User: The target is a Type VI secretion system spike protein VgrG3-like C-terminal domain-containing protein from Sphingomonas sp. Leaf242.

Target sequence: MVYETGYRPGQEAQAAAVVSSGRGDPGGVSYGAYQLASSAKGGRQVQAFLRADGTRWGARFGHENPALPHGAFEQMWKTIAAESPIVFFEAQHDYIARTHFNPVVSYVRNVTKVDLTSFSRTVQNVVWSMGVQHGRAPKLVAQAVQQVGPPPEGDRRDYERTLINTLYDIREAYVDKNGLGRLKKRYRSERQVALQQLG

Starting nanobody: EVQLVESGGGLVQPGGSLRLSCAASGYTIFLLDVGWYRQAPGKGREFVAAIDNYGGTEYADSVKGRFTISRDNSKNTVYLQMNSLRAEDTAVYYCAALKLLLGLRQYWGQGTQVTVSS

Predicted complex (target, then binder):
Amino acid sequence: MVYETGYRPGQEAQAAAVVSSGRGDPGGVSYGAYQLASSAKGGRQVQAFLRADGTRWGARFGHENPALPHGAFEQMWKTIAAESPIVFFEAQHDYIARTHFNPVVSYVRNVTKVDLTSFSRTVQNVVWSMGVQHGRAPKLVAQAVQQVGPPPEGDRRDYERTLINTLYDIREAYVDKNGLGRLKKRYRSERQVALQQLG
Amino acid sequence: EVQLVESGGGLVQPGGSLRLSCAASGYTIFLLDVGWYRQAPGKGREFVAAIDNYGGTEYADSVKGRFTISRDNSKNTVYLQMNSLRAEDTAVYYCAALKLLLGLRQYWGQGTQVTVSS
């Protein structure tokens, strides 16, 4: 399954095992495919993960401190990733869906009354990618939906094409304004792939 | 945090070749979008080449066919092979990495001088 998270099929096991040094990062030592933060300032995301989507592995970490680089917590993380790479990756992915995708869907529904989950998988994958990459994703996606207007009751293909284009227009403007303009070429390629997948 | 150290710059004659290295630490290059930029004296910084976390590559028109970007995940390093060098390639070359997950964040190396002169 290809996710709009920057990973290709077959990279999940490698990504699930990654542990950062934490040096100079407000999130501290960070874990896995989505770099779940260990620090209080980063929201203690890895601890929250192990109490929720990763609960089946939680007890194996005992009282080990995830904020300590190169410690027993890190070693156990890598051991679990080696034992059950796909299942461990999927648990990490599910955590991010709850924390970064679902809030976008909820915000857009509240602000625009549009249910993003009623659209194609292609539109939802674009929204997912924005949710993972941009802290302002809820507002950016809502802006796109407001700009395009309400979806039709019938065939939505032309509407979804317009929405994808609008999402990428806003995405490109956002990164340009924030000094990350080289991402525009990457987003133009992603836009074309999404439009082709839509049909 | 992500630290980037460039190396491999130097003085070379027109038509010559150099290979620049960008060694990353504090984060795996596998999860980074890495690019090269250059800045000639008195000019703005311009894009040269990039390799994304999928392995896809992008080049500025001025270097297409002469420069090749690649990466070696086992060495946590990105390379820029520069062939058929010209005087206008003279610049300080900077490595930049983009962390794409949970907020976009960009990191820069210190730069390495490339001088193409007879």

Every structure and effect on binding here comes from computation rather than experiment.

What does D33→W + G103→D do to the nanobody?

Model: It ranks worse. In CDR1, D33 loses the charge that pairs with target R182 and R186, while CDR3's G103 gains a side chain near target V132 and Q133. The variant has no reliable pose, and neither mutation can be singled out.

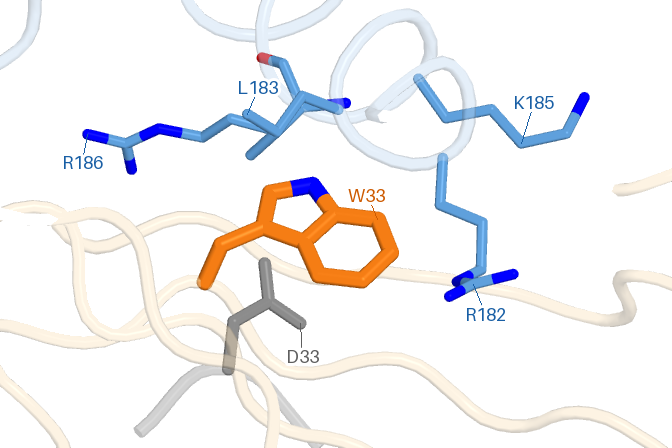
D33→W beside target R182 and R186, with the old side chain gray, the new one orange and target residues blue. Only one of the repeated predictions is pictured each time, with dashes for its possible hydrogen bonds; the description keeps to bonds found in a majority of the models.

User: And G26→R + L100→Y?

Model: Predicted binding is weaker. G26 in CDR1 grazes target S20 and S21, and L100 in CDR3 lies near target Q133 and L183. Larger residues may crowd either site, but the variant's placement is uncertain.

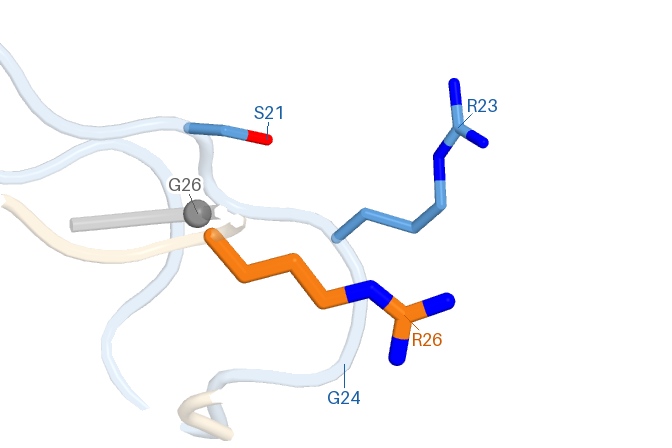
G26→R near target S21, R23 and G24.

User: What about G103→I alone?

Model: It is predicted to diminish binding. No dependable pose emerges; perhaps a branched side chain hinders the loop's approach to target V132 and Q133.

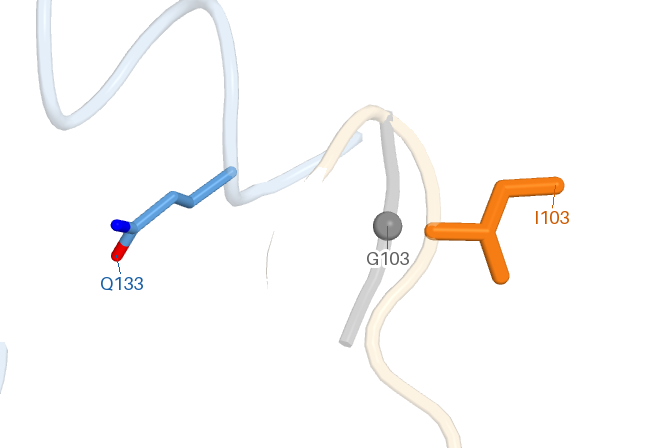
G103→I beside target Q133.

User: How does G56→I + L104→I fare?

Model: It ranks better and becomes the parent sequence. In CDR3, I104 still packs against target Q133, L180 and L183, but loses leucine's contact with H134 and backbone hydrogen bond to Q133. CDR2's I56 makes no lasting contact. Binder L100 now rests on target L183, so the benefit may be indirect.

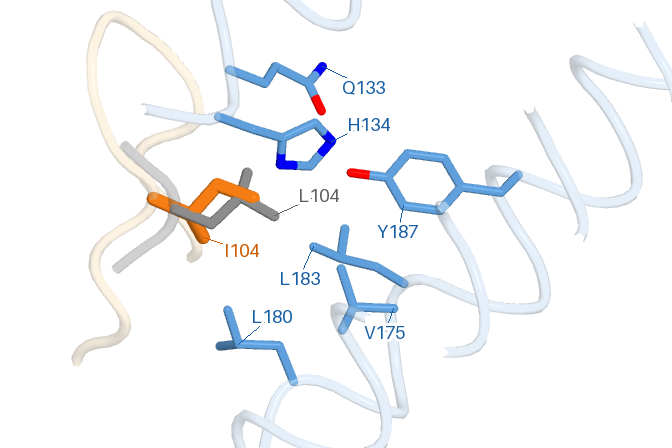
L104→I among target Q133, L180 and L183.

User: What happens with E58→D?

Model: It is predicted to be tolerated, without gain, so the parent sequence stays. Either acid at this CDR2 position forms a salt bridge with target K185, suggesting that charge matters more than length.

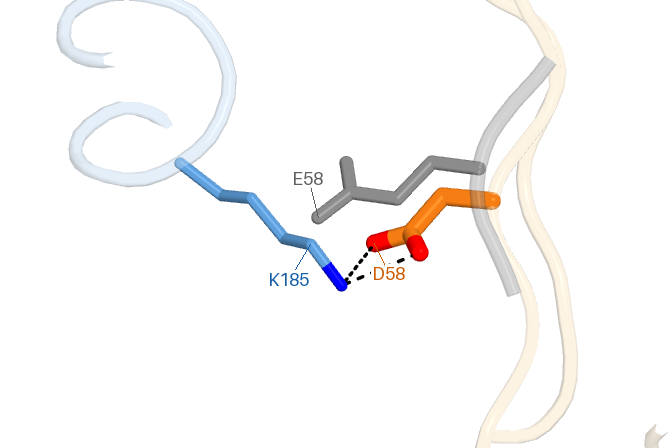
E58→D beside target K185.

User: And F30→M + N53→Y + A97→Y + L101→M?

Model: This variant is expected to be a weaker binder. M30 loses phenylalanine's packing on target Y7, and M101 keeps target Y34 but loses E4. Y53 preserves a hydrogen bond to target R186, while Y97 makes no steady contact. Binder D33 also loses its salt bridge to target R182; any of these losses could contribute.

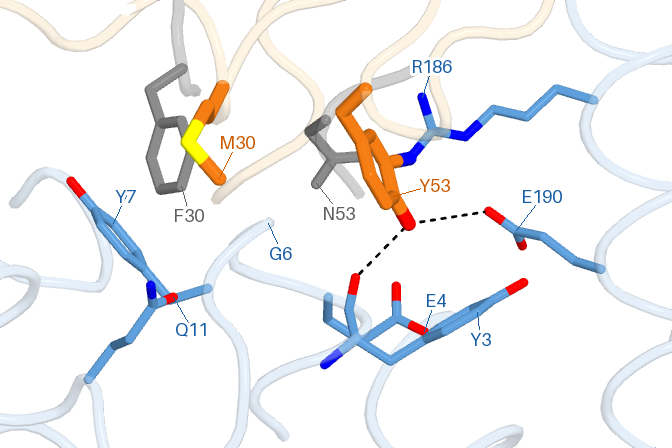
N53→Y and F30→M near target G6, Y7 and R186.

User: What about L31→V + D33→A + Y54→F + L100→F?

Model: It ranks far worse, with no trustworthy pose. Alanine cannot keep D33's salt bridges to target R182 and R186, and valine shortens a side chain lying against target T5, Y7 and Q35. The two new phenylalanines could also be responsible.

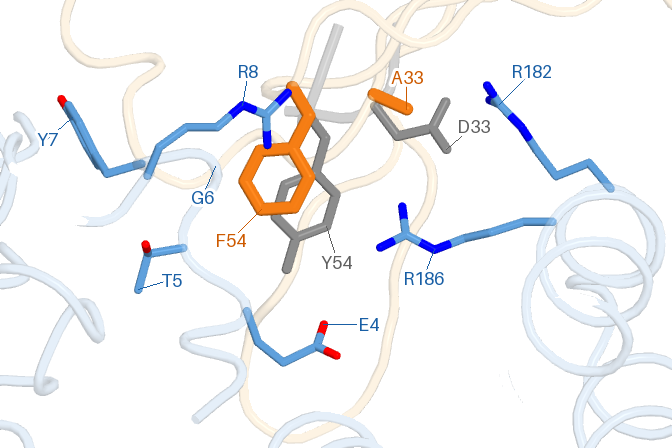
Y54→F and D33→A, overlaid on the parent sequence's pose, near target G6, R182 and R186.

User: What does N53→D do?

Model: It is predicted to boost binding and is carried forward. This CDR2 position trades a hydrogen bond to target R186 for salt bridges with R8 and R186. A carboxylate plausibly suits these positive arginines better than a neutral amide does.

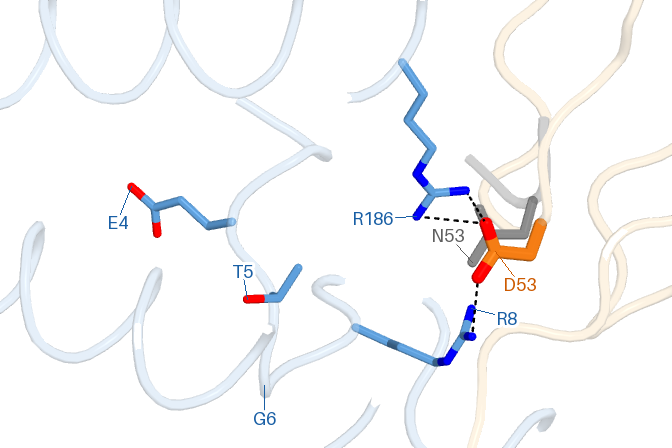
N53→D with target R8 and R186.

User: And F30→H + Q106→I?

Model: Predicted binding is much weaker. F30 packs against target Q11, Q14, A15 and V18, whereas the more polar histidine hydrogen-bonds to target Y7. In CDR3, I106 loses glutamine's contact with target L180. The pose shifts too, so the cause may extend beyond either site.

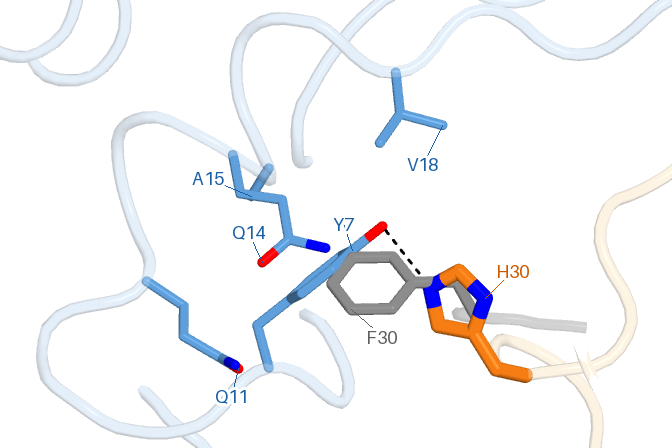
F30→H near target Y7, Q11, Q14 and V18.

User: How about T28→A + D33→W + T57→D + E58→D?

Model: It ranks far better and becomes the parent sequence. In a shifted pose, the backbone of A28 keeps its hydrogen bond to target S20 and adds one to Q35, while binder G26 bonds to target S21 and S30. W33 exchanges salt bridges for packing across target R182 and L183. D57's backbone reaches target K185, and D58 pairs with target R182 and K185.

The smaller alanine may let CDR1 settle closer, but no mutation is isolated. D33→W also appears in an earlier, lower-ranking variant, so context seems to matter.

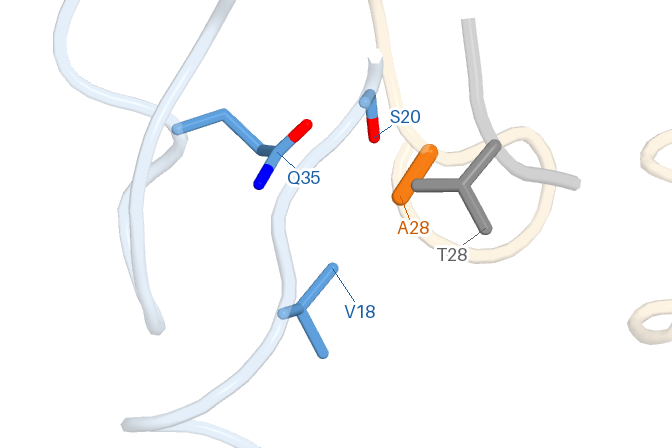
T28→A beside target V18, S20 and Q35.

User: What comes of G26→L + D53→A?

Model: The pair is predicted to be very damaging, and no pose is reliable. Alanine removes the charge facing target R186, while leucine may disrupt glycine's close backbone bonding to target S21 and S30.

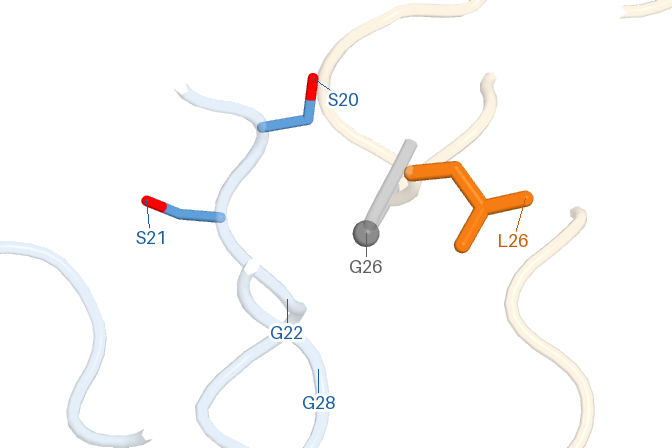
G26→L, overlaid on the parent sequence's pose, near target S20, S21 and G22.

User: And Y27→R + F30→L + L31→Y + I104→L?

Model: This variant ranks worse. R27 trades packing on target Q35 for a salt bridge with D25, L30 loses target Y7, and binder Y31 and L104 broaden their packing. However, binder G26 and A28 lose backbone bonds to target S30 and S20, respectively, which may outweigh the additions.

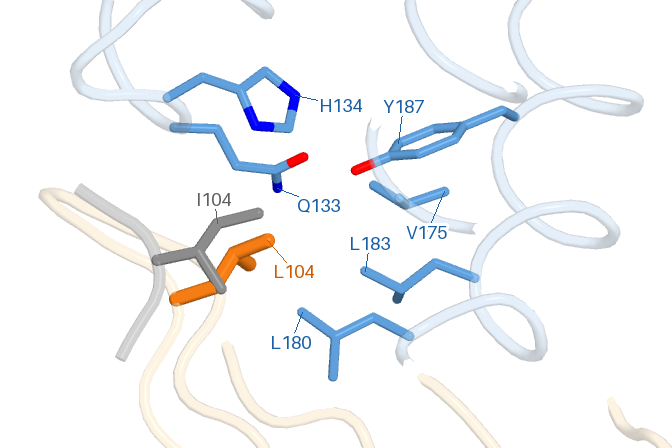
I104→L among target Q133, L180 and L183.

User: What about V34→M + R105→K?

Model: Predicted binding is about the same, so neither is kept. Position 34 in CDR1 has no steady target contact either way, and CDR3's R105 only brushes target K41, leaving lysine little to lose.

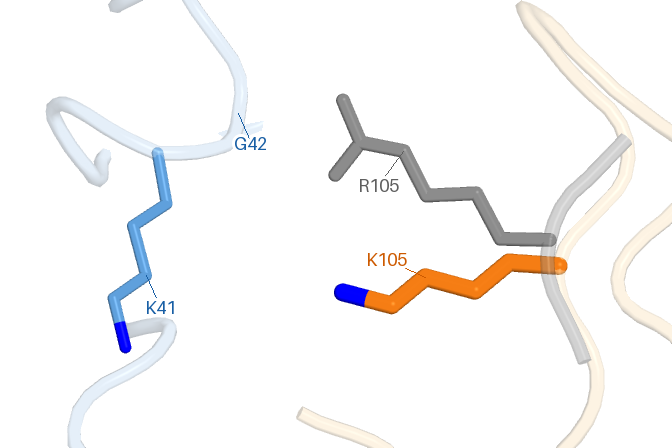
R105→K near target K41 and G42.

User: How does L101→Y + G103→E compare?

Model: It ranks about level, and the parent sequence stays. Y101 retains packing on target Y34 and V132 and adds hydrogen bonds to the backbone of target Y3 and E4. E103 preserves the backbone bond to target V132, so glycine is not essential in this setting.

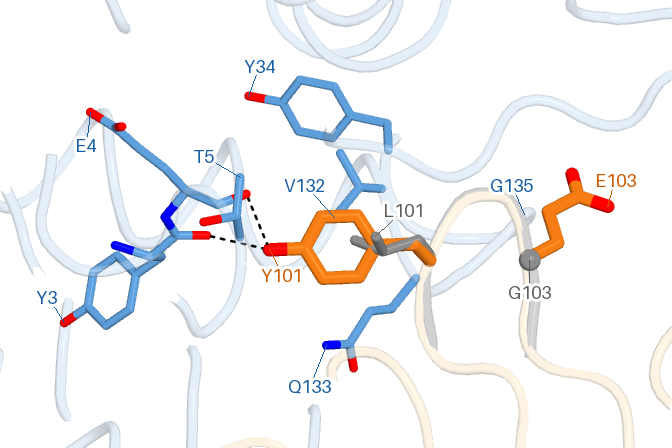
L101→Y and G103→E near target E4, Y34 and V132.

User: And L100→S?

Model: This is expected to be a far weaker binder. L100 nestles against target Q133, L183 and R186. Small, polar serine probably leaves that patch unfilled, although the variant cannot be placed with confidence.

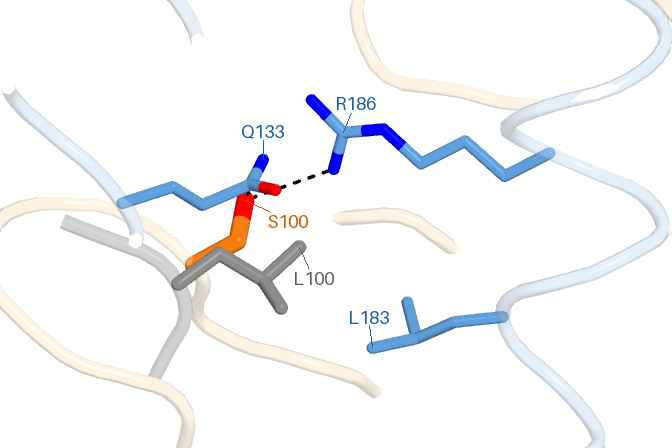
L100→S among target Q133, L183 and R186.

User: What does F30→S + K99→R do?

Model: The pair is predicted to be advantageous and is kept. Binder positions 30 and 31 lose their packing on target Y7, and neither residue at CDR3 position 99 holds a steady contact. The contacts do not explain the gain.

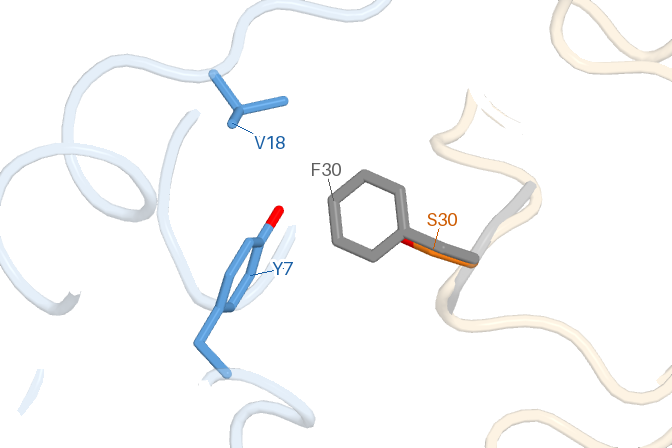
F30→S near target Y7 and V18.

User: And D52→T?

Model: It ranks far worse. Both residues at this CDR2 position touch target R186, but threonine lacks the complementary charge. Binder F47 loses its packing on target R182, D58 its salt bridge to that arginine, and I104 its backbone bond to target Q133. Aspartate may therefore help position the wider interface.

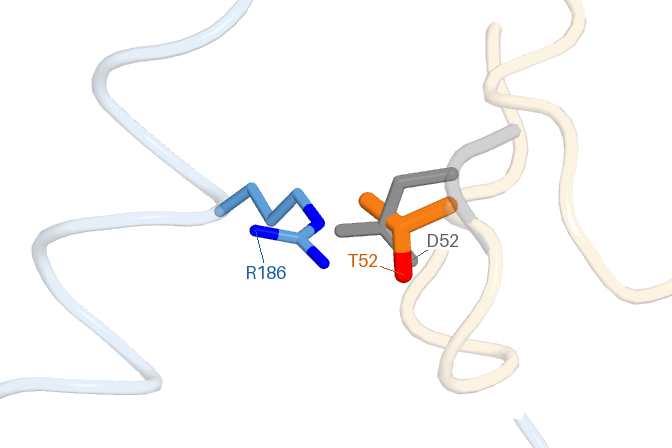
D52→T beside target R186.

User: Which design is best overall?

Model: The one carrying T28→A + F30→S + D33→W + N53→D + G56→I + T57→D + E58→D + K99→R + L104→I. It ranks far better than the start, and its interface is confidently predicted.

Final sequence: EVQLVESGGGLVQPGGSLRLSCAASGYAISLLWVGWYRQAPGKGREFVAAIDDYGIDDYADSVKGRFTISRDNSKNTVYLQMNSLRAEDTAVYYCAALRLLLGIRQYWGQGTQVTVSS

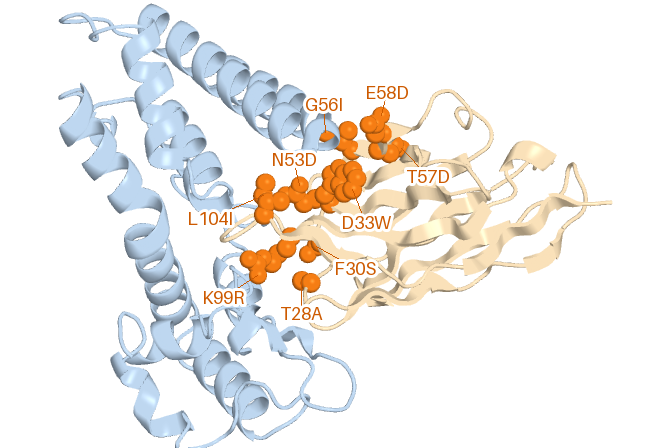
The final complex, with the target pale blue, the binder pale orange and side chains differing from the start as orange spheres.

User: What does this target want from a binder?

Model: The predictions favor an acidic CDR2 facing target R182, K185 and R186. Single mutations support aspartate at binder positions 52 and 53, while either acid serves at 58 where compared alone.

They also favor hydrophobic packing around target L180 and L183, supplied by binder W33, L98, L100 and I104, with the clearest evidence for L100. Binder L101 and L102 extend that packing to target Y34, I96 and H100.

Backbone hydrogen bonds join binder residues 102 to 104 to target V132 and Q133, and the small binder residues G26 and A28 to target S20, S21, S30 and Q35.

The predictions argue against serine at binder position 100, removing the charge at 52 or 53, and isoleucine at 103. Bulk at 26 also looks unfavorable, though that evidence comes only from combined mutations.